Nanobody design against UPF0250 protein CUN60_10795

The target is UPF0250 protein CUN60_10795, from Pseudomonadota: MSENSKMEELLQFPCSFAIKIMGFNHPELIAEVSAIIIKHTEGFNHEKDLQYKLSRAGNYLSITANINATSKAQLDSIYLALNSHPLVKITL

The starting nanobody, numbered sequentially along its chain: QVQLVESGGGLVQAGGSLRLSCTASGYIFNFDAMAWYRQAPGKERELVAAINRYGFPRYADSVKGRFTISRDNTKNTVSLQMDSLKPEDTAVYYCNAMDATSGDPQVSEFWGQGTQVTVSS

Here is the predicted structure of the unmutated complex.
Amino acid sequence: MSENSKMEELLQFPCSFAIKIMGFNHPELIAEVSAIIIKHTEGFNHEKDLQYKLSRAGNYLSITANINATSKAQLDSIYLALNSHPLVKITL
Amino acid sequence: QVQLVESGGGLVQAGGSLRLSCTASGYIFNFDAMAWYRQAPGKERELVAAINRYGFPRYADSVKGRFTISRDNTKNTVSLQMDSLKPEDTAVYYCNAMDATSGDPQVSEFWGQGTQVTVSS
Repeated sequence: MSENSKMEELLQFPCSFAIKIMGFNHPELIAEVSAIIIKHTEGFNHEKDLQYKLSRAGNYLSITANINATSKAQLDSIYLALNSHPLVKITL
Repeated sequence: QVQLVESGGGLVQAGGSLRLSCTASGYIFNFDAMAWYRQAPGKERELVAAINRYGFPRYADSVKGRFTISRDNTKNTVSLQMDSLKPEDTAVYYCNAMDATSGDPQVSEFWGQGTQVTVSS
């Protein structure tokens, strides 16, 4: 089986989880990422739970969003939405 | 130093299947993301599929439902199962890996040499 199955065995829910993405430097990026996370997570506040940093060349933002992950299904839903968003380059 | 070596390319008839594999060697064992890109003659290199360290994938719209990306972190390997191949999938396929542990503004990105996939009608 794949490494995905092994990662499931290591994650014991609920747990603190850091969602990391690289997104394009766009004025709507933070708002769009926050909206995805809020839809699937109770109590998320991007002003306290999200950090970002601009790349040296200025083309990308590196984002870390700290959530309370409650299940694999929740994480699956979040990553599906992030990985479908045009402003998200790649999830890490 | 990090090296990515692709294998599994070749010539296949439309409707057929191929499985690409890419193994990373060097000091990095758990890349934050691994991906396959492709480039056809006269076109820009485009993302085909990516998979992060937790196994969550993303796919280009043109390959959804036909291609499956997977990774094996114990072997430092990413694979792309390509089913229902079309002539439009003909391209050089490149393995890509990203390591973000060095800091936010300096994500390290690594590329393989590429492997040719040719789909004939």

No measurements back the structures and binding outcomes here; all are computed predictions.

1. What does A50L+N52I+Y54L do to the starting binder? In its CDR2 loop, Ala50 rests on target Ile90, Asn52 hydrogen-bonds to target Thr91 and touches Leu92, and Tyr54 lies against target Met7 and Phe17. Prediction: binding is far weaker, and the model finds no reliable placement. Losing a hydrogen bond and an aromatic ring may both matter, but the changes cannot be separated.

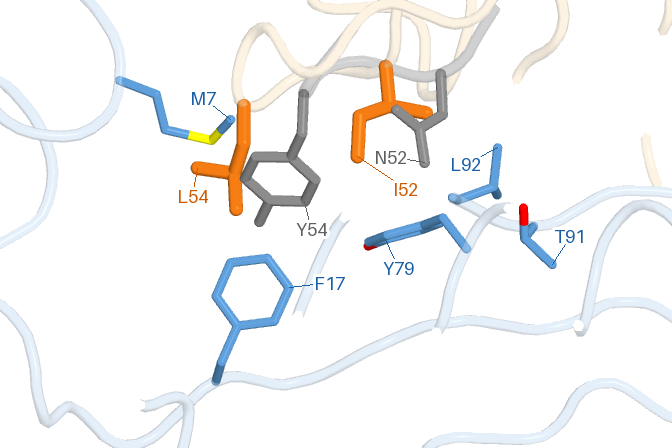
Y54L and N52I near target Met7, Phe17, Thr91 and Leu92, with old side chains gray, new ones orange and target residues blue. Only one of the repeated predictions is pictured each time, with dashes for its possible hydrogen bonds; only those that persist from model to model count as bonds in the text.

2. How does P105M fare? The binder's Pro105, in CDR3, leans on target Lys53. Prediction: the variant is a far better predicted binder and becomes the parent sequence, on which further changes are made. Met105 reaches target Gln51, Tyr52, Lys53 and Ile63, and its backbone hydrogen-bonds to Ser62. The backbone of binder Asp104 also bonds to target Lys53. Methionine probably covers more of these strands, while removing proline frees the backbone to pair with them.

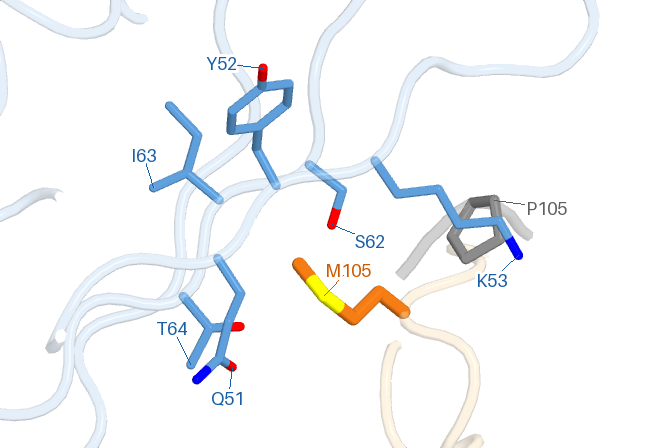
P105M near target Gln51, Tyr52, Lys53, Ser62 and Ile63, with the old binder laid onto the new pose.

3. What comes of F56Y+Q106E+V107F? Binder Phe56 sits against target Asn4, Met7, Asp76 and Tyr79, while in CDR3, Gln106 grazes target Lys53 and Val107 touches target Met22. Prediction: the variant outperforms the parent sequence in silico and replaces it. Tyr56 keeps the ring's contacts and adds hydrogen bonds to target Asp76, Glu106 forms a salt bridge with target Lys53, and Phe107 spreads over target Met22, Ser62 and Leu92. Any of these could contribute.

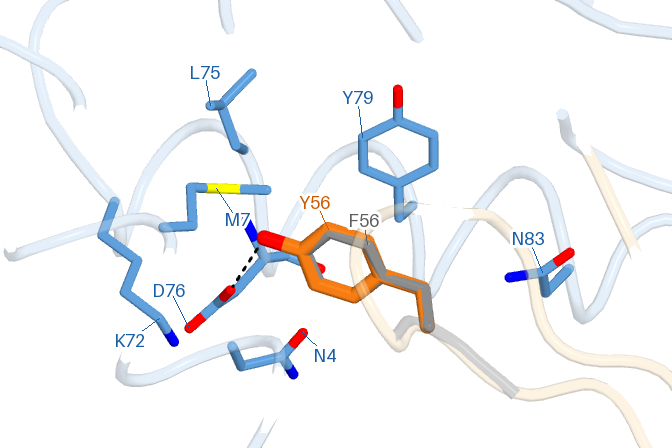
F56Y among target Asn4, Met7, Asp76 and Tyr79.

4. What is the effect of D32I+A33I+R58T+M98I? In CDR1, Asp32 touches target Leu92 and Ala33 touches target Ile90. Binder Arg58 hydrogen-bonds to the target backbone at Asn83, His85 and Val88, and binder Met98 contacts target Met22 and Leu92. Prediction: the set is very harmful, leaving no dependable pose. Threonine is probably too short for arginine's bonds, though the other changes may share the blame.

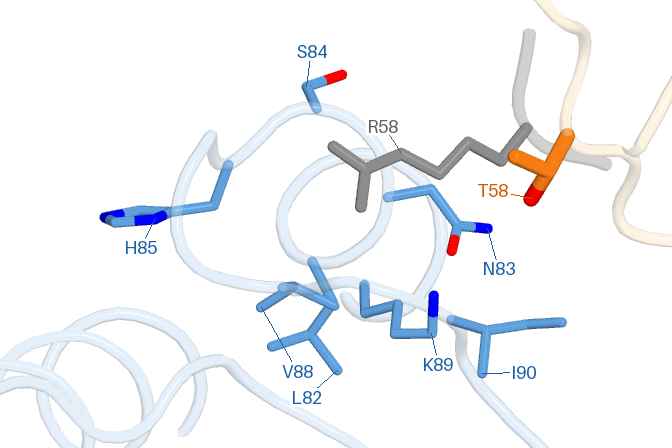
R58T beside target Asn83, His85 and Val88.

5. Does P57Y make a difference? The backbone of binder Pro57 hydrogen-bonds to target Asn83. Prediction: the variant scores about level with the parent sequence, which stays. Tyr57 only brushes target Ser2 and Asn83, suggesting that a ring finds little to hold here.

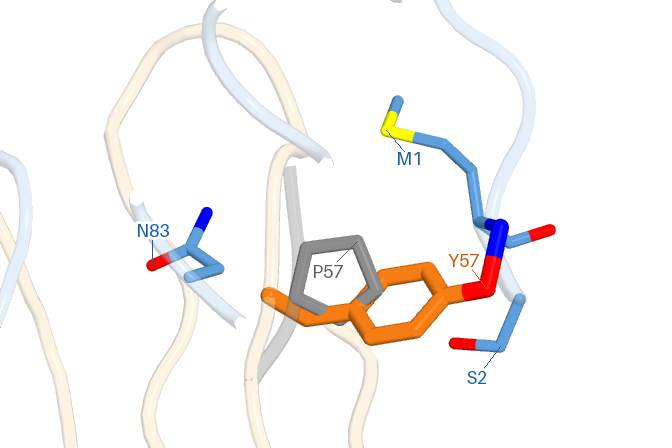
P57Y near target Ser2 and Asn83.

6. Where does D32Y+Y54H+G55D+Y56F lead? On the binder, Asp32 touches target Leu92, Tyr54 covers target Met7 and Phe17, Gly55 skims target Glu3 and Asn4, and Tyr56 bonds to target Asp76. Prediction: this is a much poorer predicted binder. Tyr32 makes no lasting contact, His54 keeps only target Phe17, Asp55 grazes target Lys6, and Phe56 cannot hydrogen-bond to target Asp76. Earlier parent sequences carried Phe56, so that reversal may be only part of the explanation.

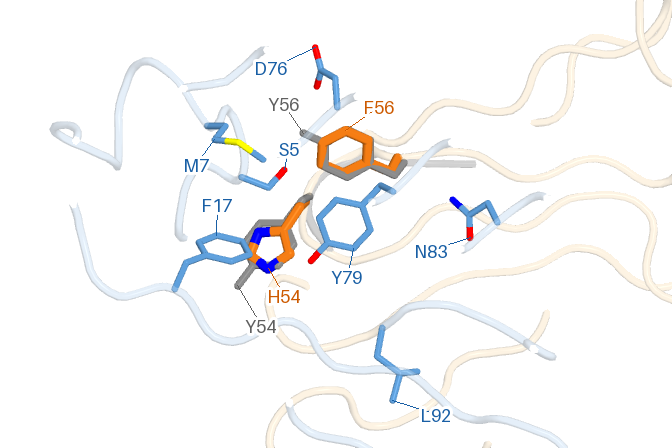
Y56F and Y54H near target Met7, Phe17, Asp76 and Tyr79.

7. What happens with N30P+D32E+R53K+M98I? Binder Asn30 has no stable target contact, Asp32 touches target Leu92, Arg53 barely reaches target Glu3 and Leu92, and Met98 lies on target Met22 and Leu92. Prediction: binding is stronger, and this becomes the parent sequence. Pro30 stays clear of the target, Glu32 retains target Leu92, and Lys53 brushes target Glu3. Ile98 sits against target Ile90 and Leu92, a plausible hydrophobic match. Backbone hydrogen bonds also appear from binder Tyr54 to target Asn4 and from framework Asn73 to target Glu3. No single change can be credited.

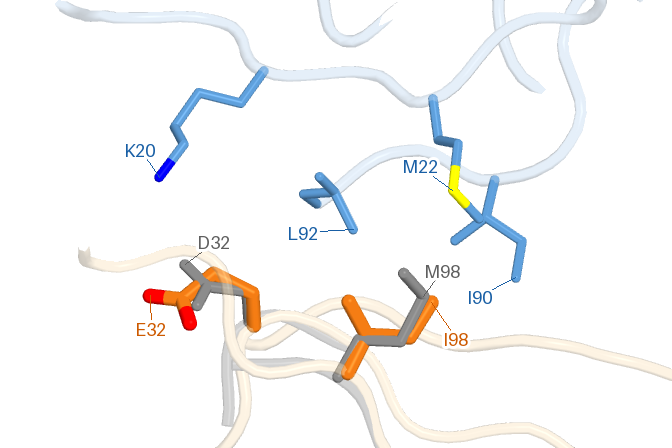
M98I and D32E near target Met22, Ile90 and Leu92.

8. How does R58K compare? Binder Arg58 rests on target Asn83 and bonds to the backbone there and at His85 and Val88. Prediction: the change is harmless but no improvement, and is not kept. Lys58 still lies on target Asn83 and bonds to the backbone of Val88 and Lys89. Either long, positive side chain seems able to serve this stretch of backbone oxygens.

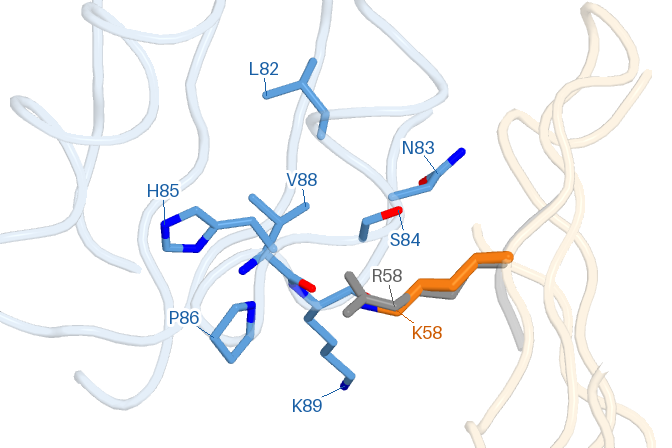
R58K beside target Asn83, His85, Val88 and Lys89.

9. What does Y56R bring? Binder Tyr56 nestles against target Asn4, Met7, Asp76 and Tyr79, hydrogen-bonding to Asp76. Prediction: the variant scores far below the parent sequence. Arg56 forms salt bridges with target Glu8 and Asp76, but approaches the positive target Lys72 and loses Asn4 and Met7. Binder Tyr54 also loses its bond to target Asn4. The salt bridges apparently cannot replace the ring's fit between the target's helices.

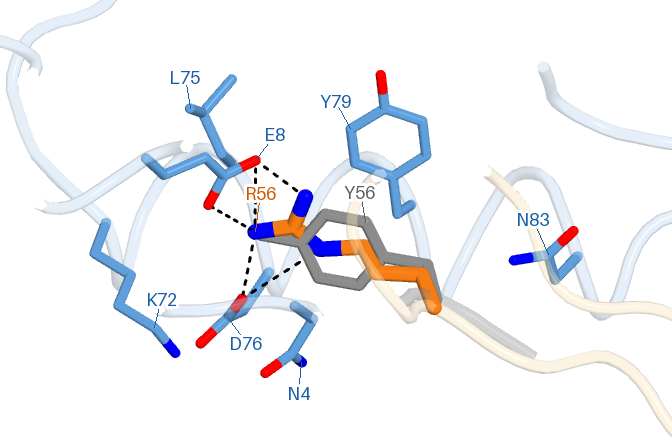
Y56R among target Glu8, Lys72, Asp76 and Tyr79.

10. How does E32Q+N52S+G55V+Y56T turn out? Binder Glu32 and Asn52 touch target Leu92, with Asn52 also bonding to Thr91. Binder Gly55 skims target Glu3 and Asn4, and Tyr56 fills its site by target Asp76 and Tyr79. Prediction: the variant badly underperforms in silico, with no trustworthy pose. Shortening the side chains at 52 and 56 could remove two supports at once.

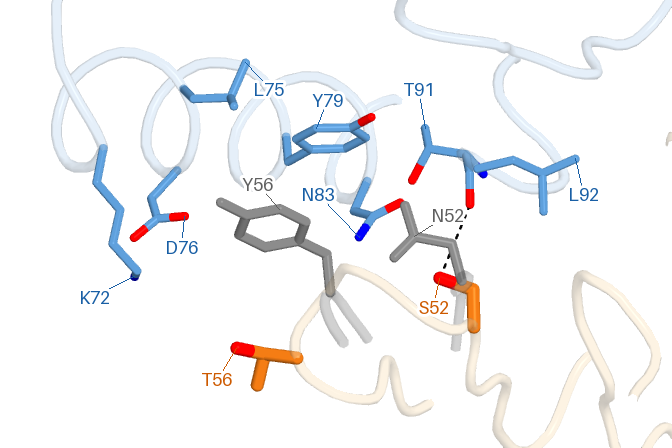
Y56T and N52S near target Asp76, Tyr79, Thr91 and Leu92.

11. What about Y54K+P57Y+I98V? Binder Tyr54 contacts target Asn4, Met7 and Phe17, Pro57 bonds to target Asn83, and Ile98 touches target Ile90 and Leu92. Prediction: binding is much weaker. Lys54 keeps target Phe17 and bonds to the backbone of Leu92, but gives up Asn4 and Met7. Tyr57 grazes target Asn83, and Val98 trades target Ile90 for Met22. Since P57Y alone was neutral in an earlier parent sequence, suspicion falls on the other two changes.

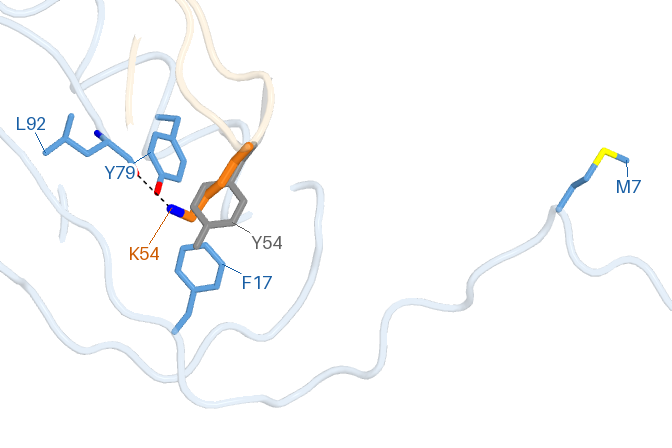
Y54K near target Met7, Phe17 and Leu92.

12. Does A100S matter? In CDR3, the backbone of Ala100 hydrogen-bonds to target Lys20. Prediction: binding is essentially unchanged, and the parent sequence stands. Ser100 has no persistent target contact, so that bond is probably dispensable.

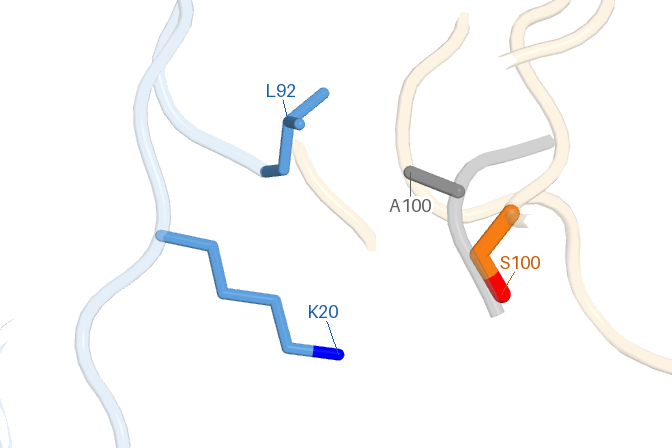
A100S near target Lys20 and Leu92.

13. What follows from E32M+Y54R+T101A? Binder Glu32 touches target Leu92, Tyr54 covers target Met7 and Phe17 while bonding to Asn4, and Thr101 has no regular partner. Prediction: the combination is strongly harmful. Neither Met32 nor Ala101 holds a target contact. Arg54 meets target Phe17 and bonds to Tyr79, but both it and binder Tyr56 lose target Met7. A looser hold on the target's first helix may be responsible.

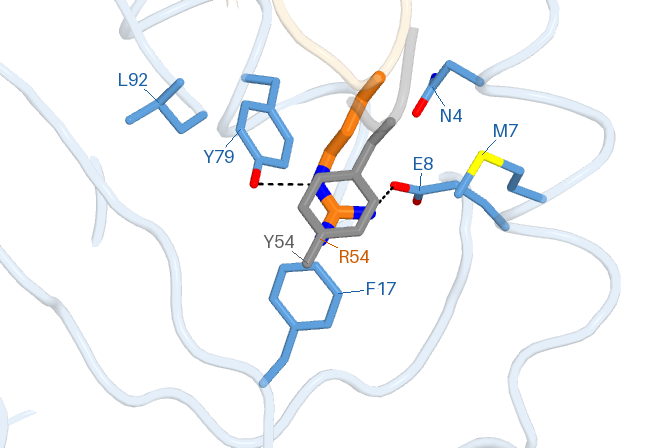
Y54R near target Asn4, Met7, Phe17 and Tyr79.

14. How does A35I+R58H+D104W+M105H perform? Binder Ala35 grazes target Ile90, Arg58 bonds to the target backbone at Asn83, His85 and Val88, Asp104 bonds to target Lys53, and Met105 spans target Gln51 to Lys53, Ser62 and Ile63. Prediction: it scores well below the parent sequence. Ile35 loses touch, while His58 bonds to target Asn83 and Lys89. Trp104 covers target Lys20, Met22, Ser62 and Leu92, and His105 bonds to target Ser62 and Thr64. However, the pose shifts, and binder Asn52 and Tyr54 lose their hydrogen bonds, which may outweigh the new contacts.

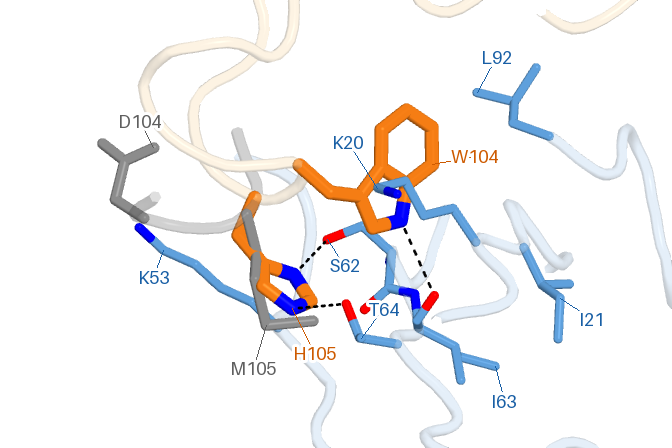
M105H and D104W near target Lys20, Lys53, Ser62, Thr64 and Leu92.

15. What does E32D+N52F+Y54V produce? Binder Glu32 and Asn52 share target Leu92, Asn52 bonds to target Thr91, and Tyr54 lies over target Met7 and Phe17. Prediction: a far poorer predicted binder, with no convincing placement. Asp32 served in earlier parent sequences, so the likelier causes are a bulky ring at 52 that cannot make the bond and a valine too small at 54.

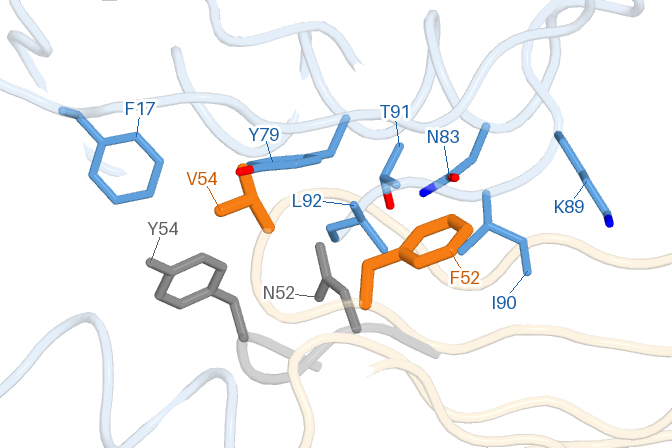
Y54V and N52F near target Phe17, Thr91 and Leu92, with the variant laid onto the earlier design's pose.

16. What is the result of A33W+A35L+R58A+E106H? Binder Ala33 and Ala35 sit just within reach of target Ile90, Arg58 bonds to the target backbone, and Glu106 forms salt bridges with target Lys53 and Arg56. Prediction: binding is far weaker, and the pose is unresolved. Crowding by the larger CDR1 residues and the loss of two charged side chains are both plausible causes.

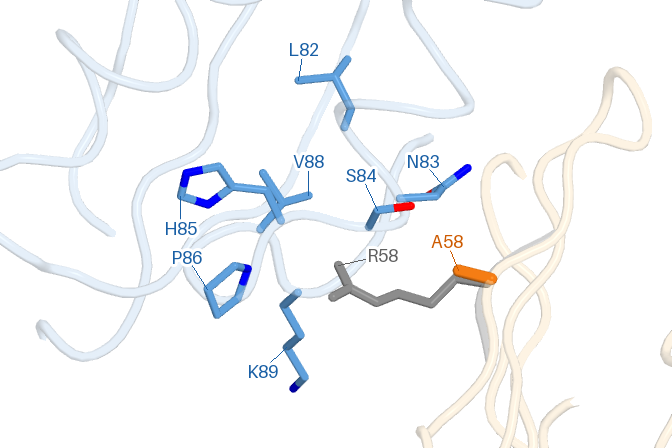
R58A near target Asn83, His85 and Val88, with the variant laid onto the earlier design's pose.

17. How does Y56D behave? Binder Tyr56 contacts target Asn4, Met7 and Tyr79 and donates a hydrogen bond to Asp76. Prediction: this one change is severely harmful, and no reliable complex emerges. Aspartate removes the ring and would put a negative charge near target Asp76, probably adding repulsion to lost packing.

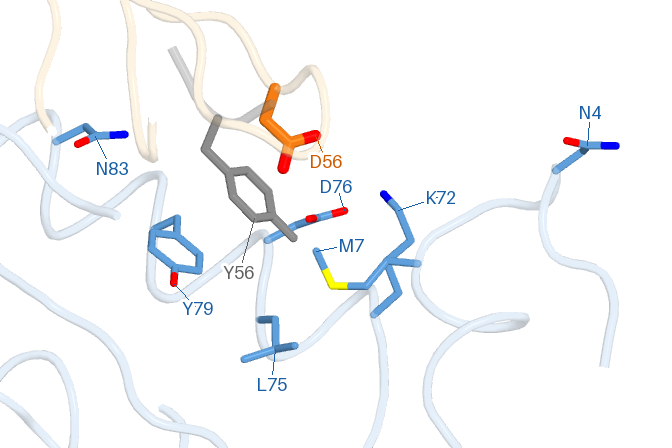
Y56D among target Asn4, Met7, Asp76 and Tyr79.

18. What does Y54W+Y56D+R58S+M105W give? Binder Tyr54 and Tyr56 share target Asn4 and Met7, Arg58 holds the target backbone around His85, and Met105 lies across the strands bearing target Lys53 and Ile63. Prediction: the variant greatly underperforms in silico, without a credible pose. Y56D does this unaided, so little can be learned about the other changes.

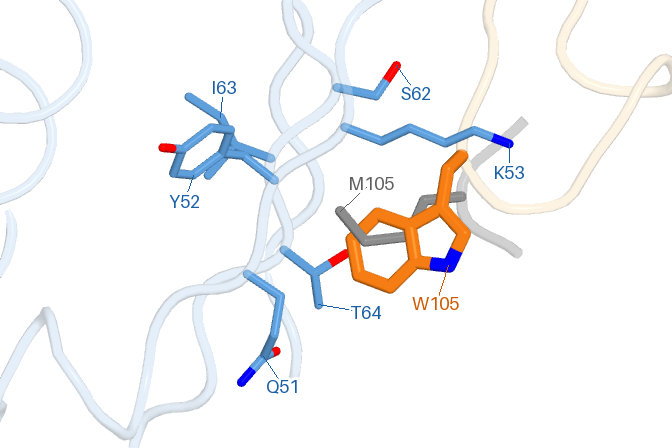
M105W near target Gln51, Tyr52, Lys53, Ser62 and Ile63.

The best design overall is variant 7, a far better predicted binder than the start. It carries N30P+D32E+R53K+F56Y+M98I+P105M+Q106E+V107F, and its interface is modelled with confidence.

Its sequence: QVQLVESGGGLVQAGGSLRLSCTASGYIFPFEAMAWYRQAPGKERELVAAINKYGYPRYADSVKGRFTISRDNTKNTVSLQMDSLKPEDTAVYYCNAIDATSGDMEFSEFWGQGTQVTVSS

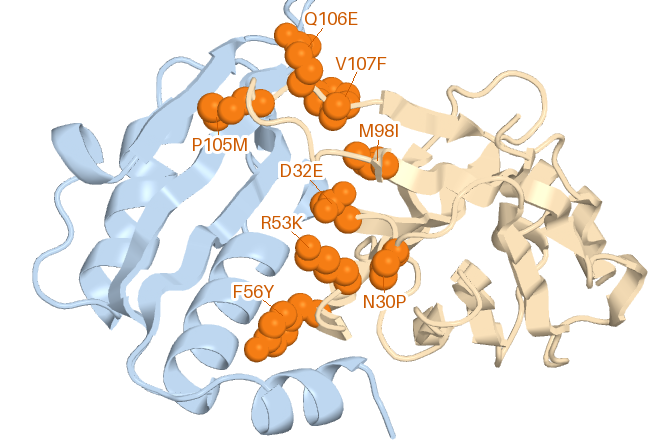
The whole final complex, with the target pale blue, the binder pale orange and side chains that differ from the start as orange spheres.

For this target, the predictions favor a grip shared by CDR2 and CDR3. In CDR2, they favor a ring at 56, with tyrosine able to bond to target Asp76, and arginine or lysine at 58 to reach the target backbone around Val88. Asn52, against target Thr91, and Tyr54, against target Met7 and Phe17, look worth keeping, although they were only changed in combinations.

In CDR3, the clearest predicted gain is methionine at 105, across the target's strands. Hydrophobic Ile98 by target Ile90 and Leu92, acidic Glu106 facing target Lys53 and Arg56, and aromatic Phe107 on target Met22 all come from improved variants, with their individual worth untested.

Binder positions 57 and 100 tolerate the changes tried. The predictions argue against arginine or aspartate at 56 and, less directly, against short side chains at 58 or bulk at 33 and 35.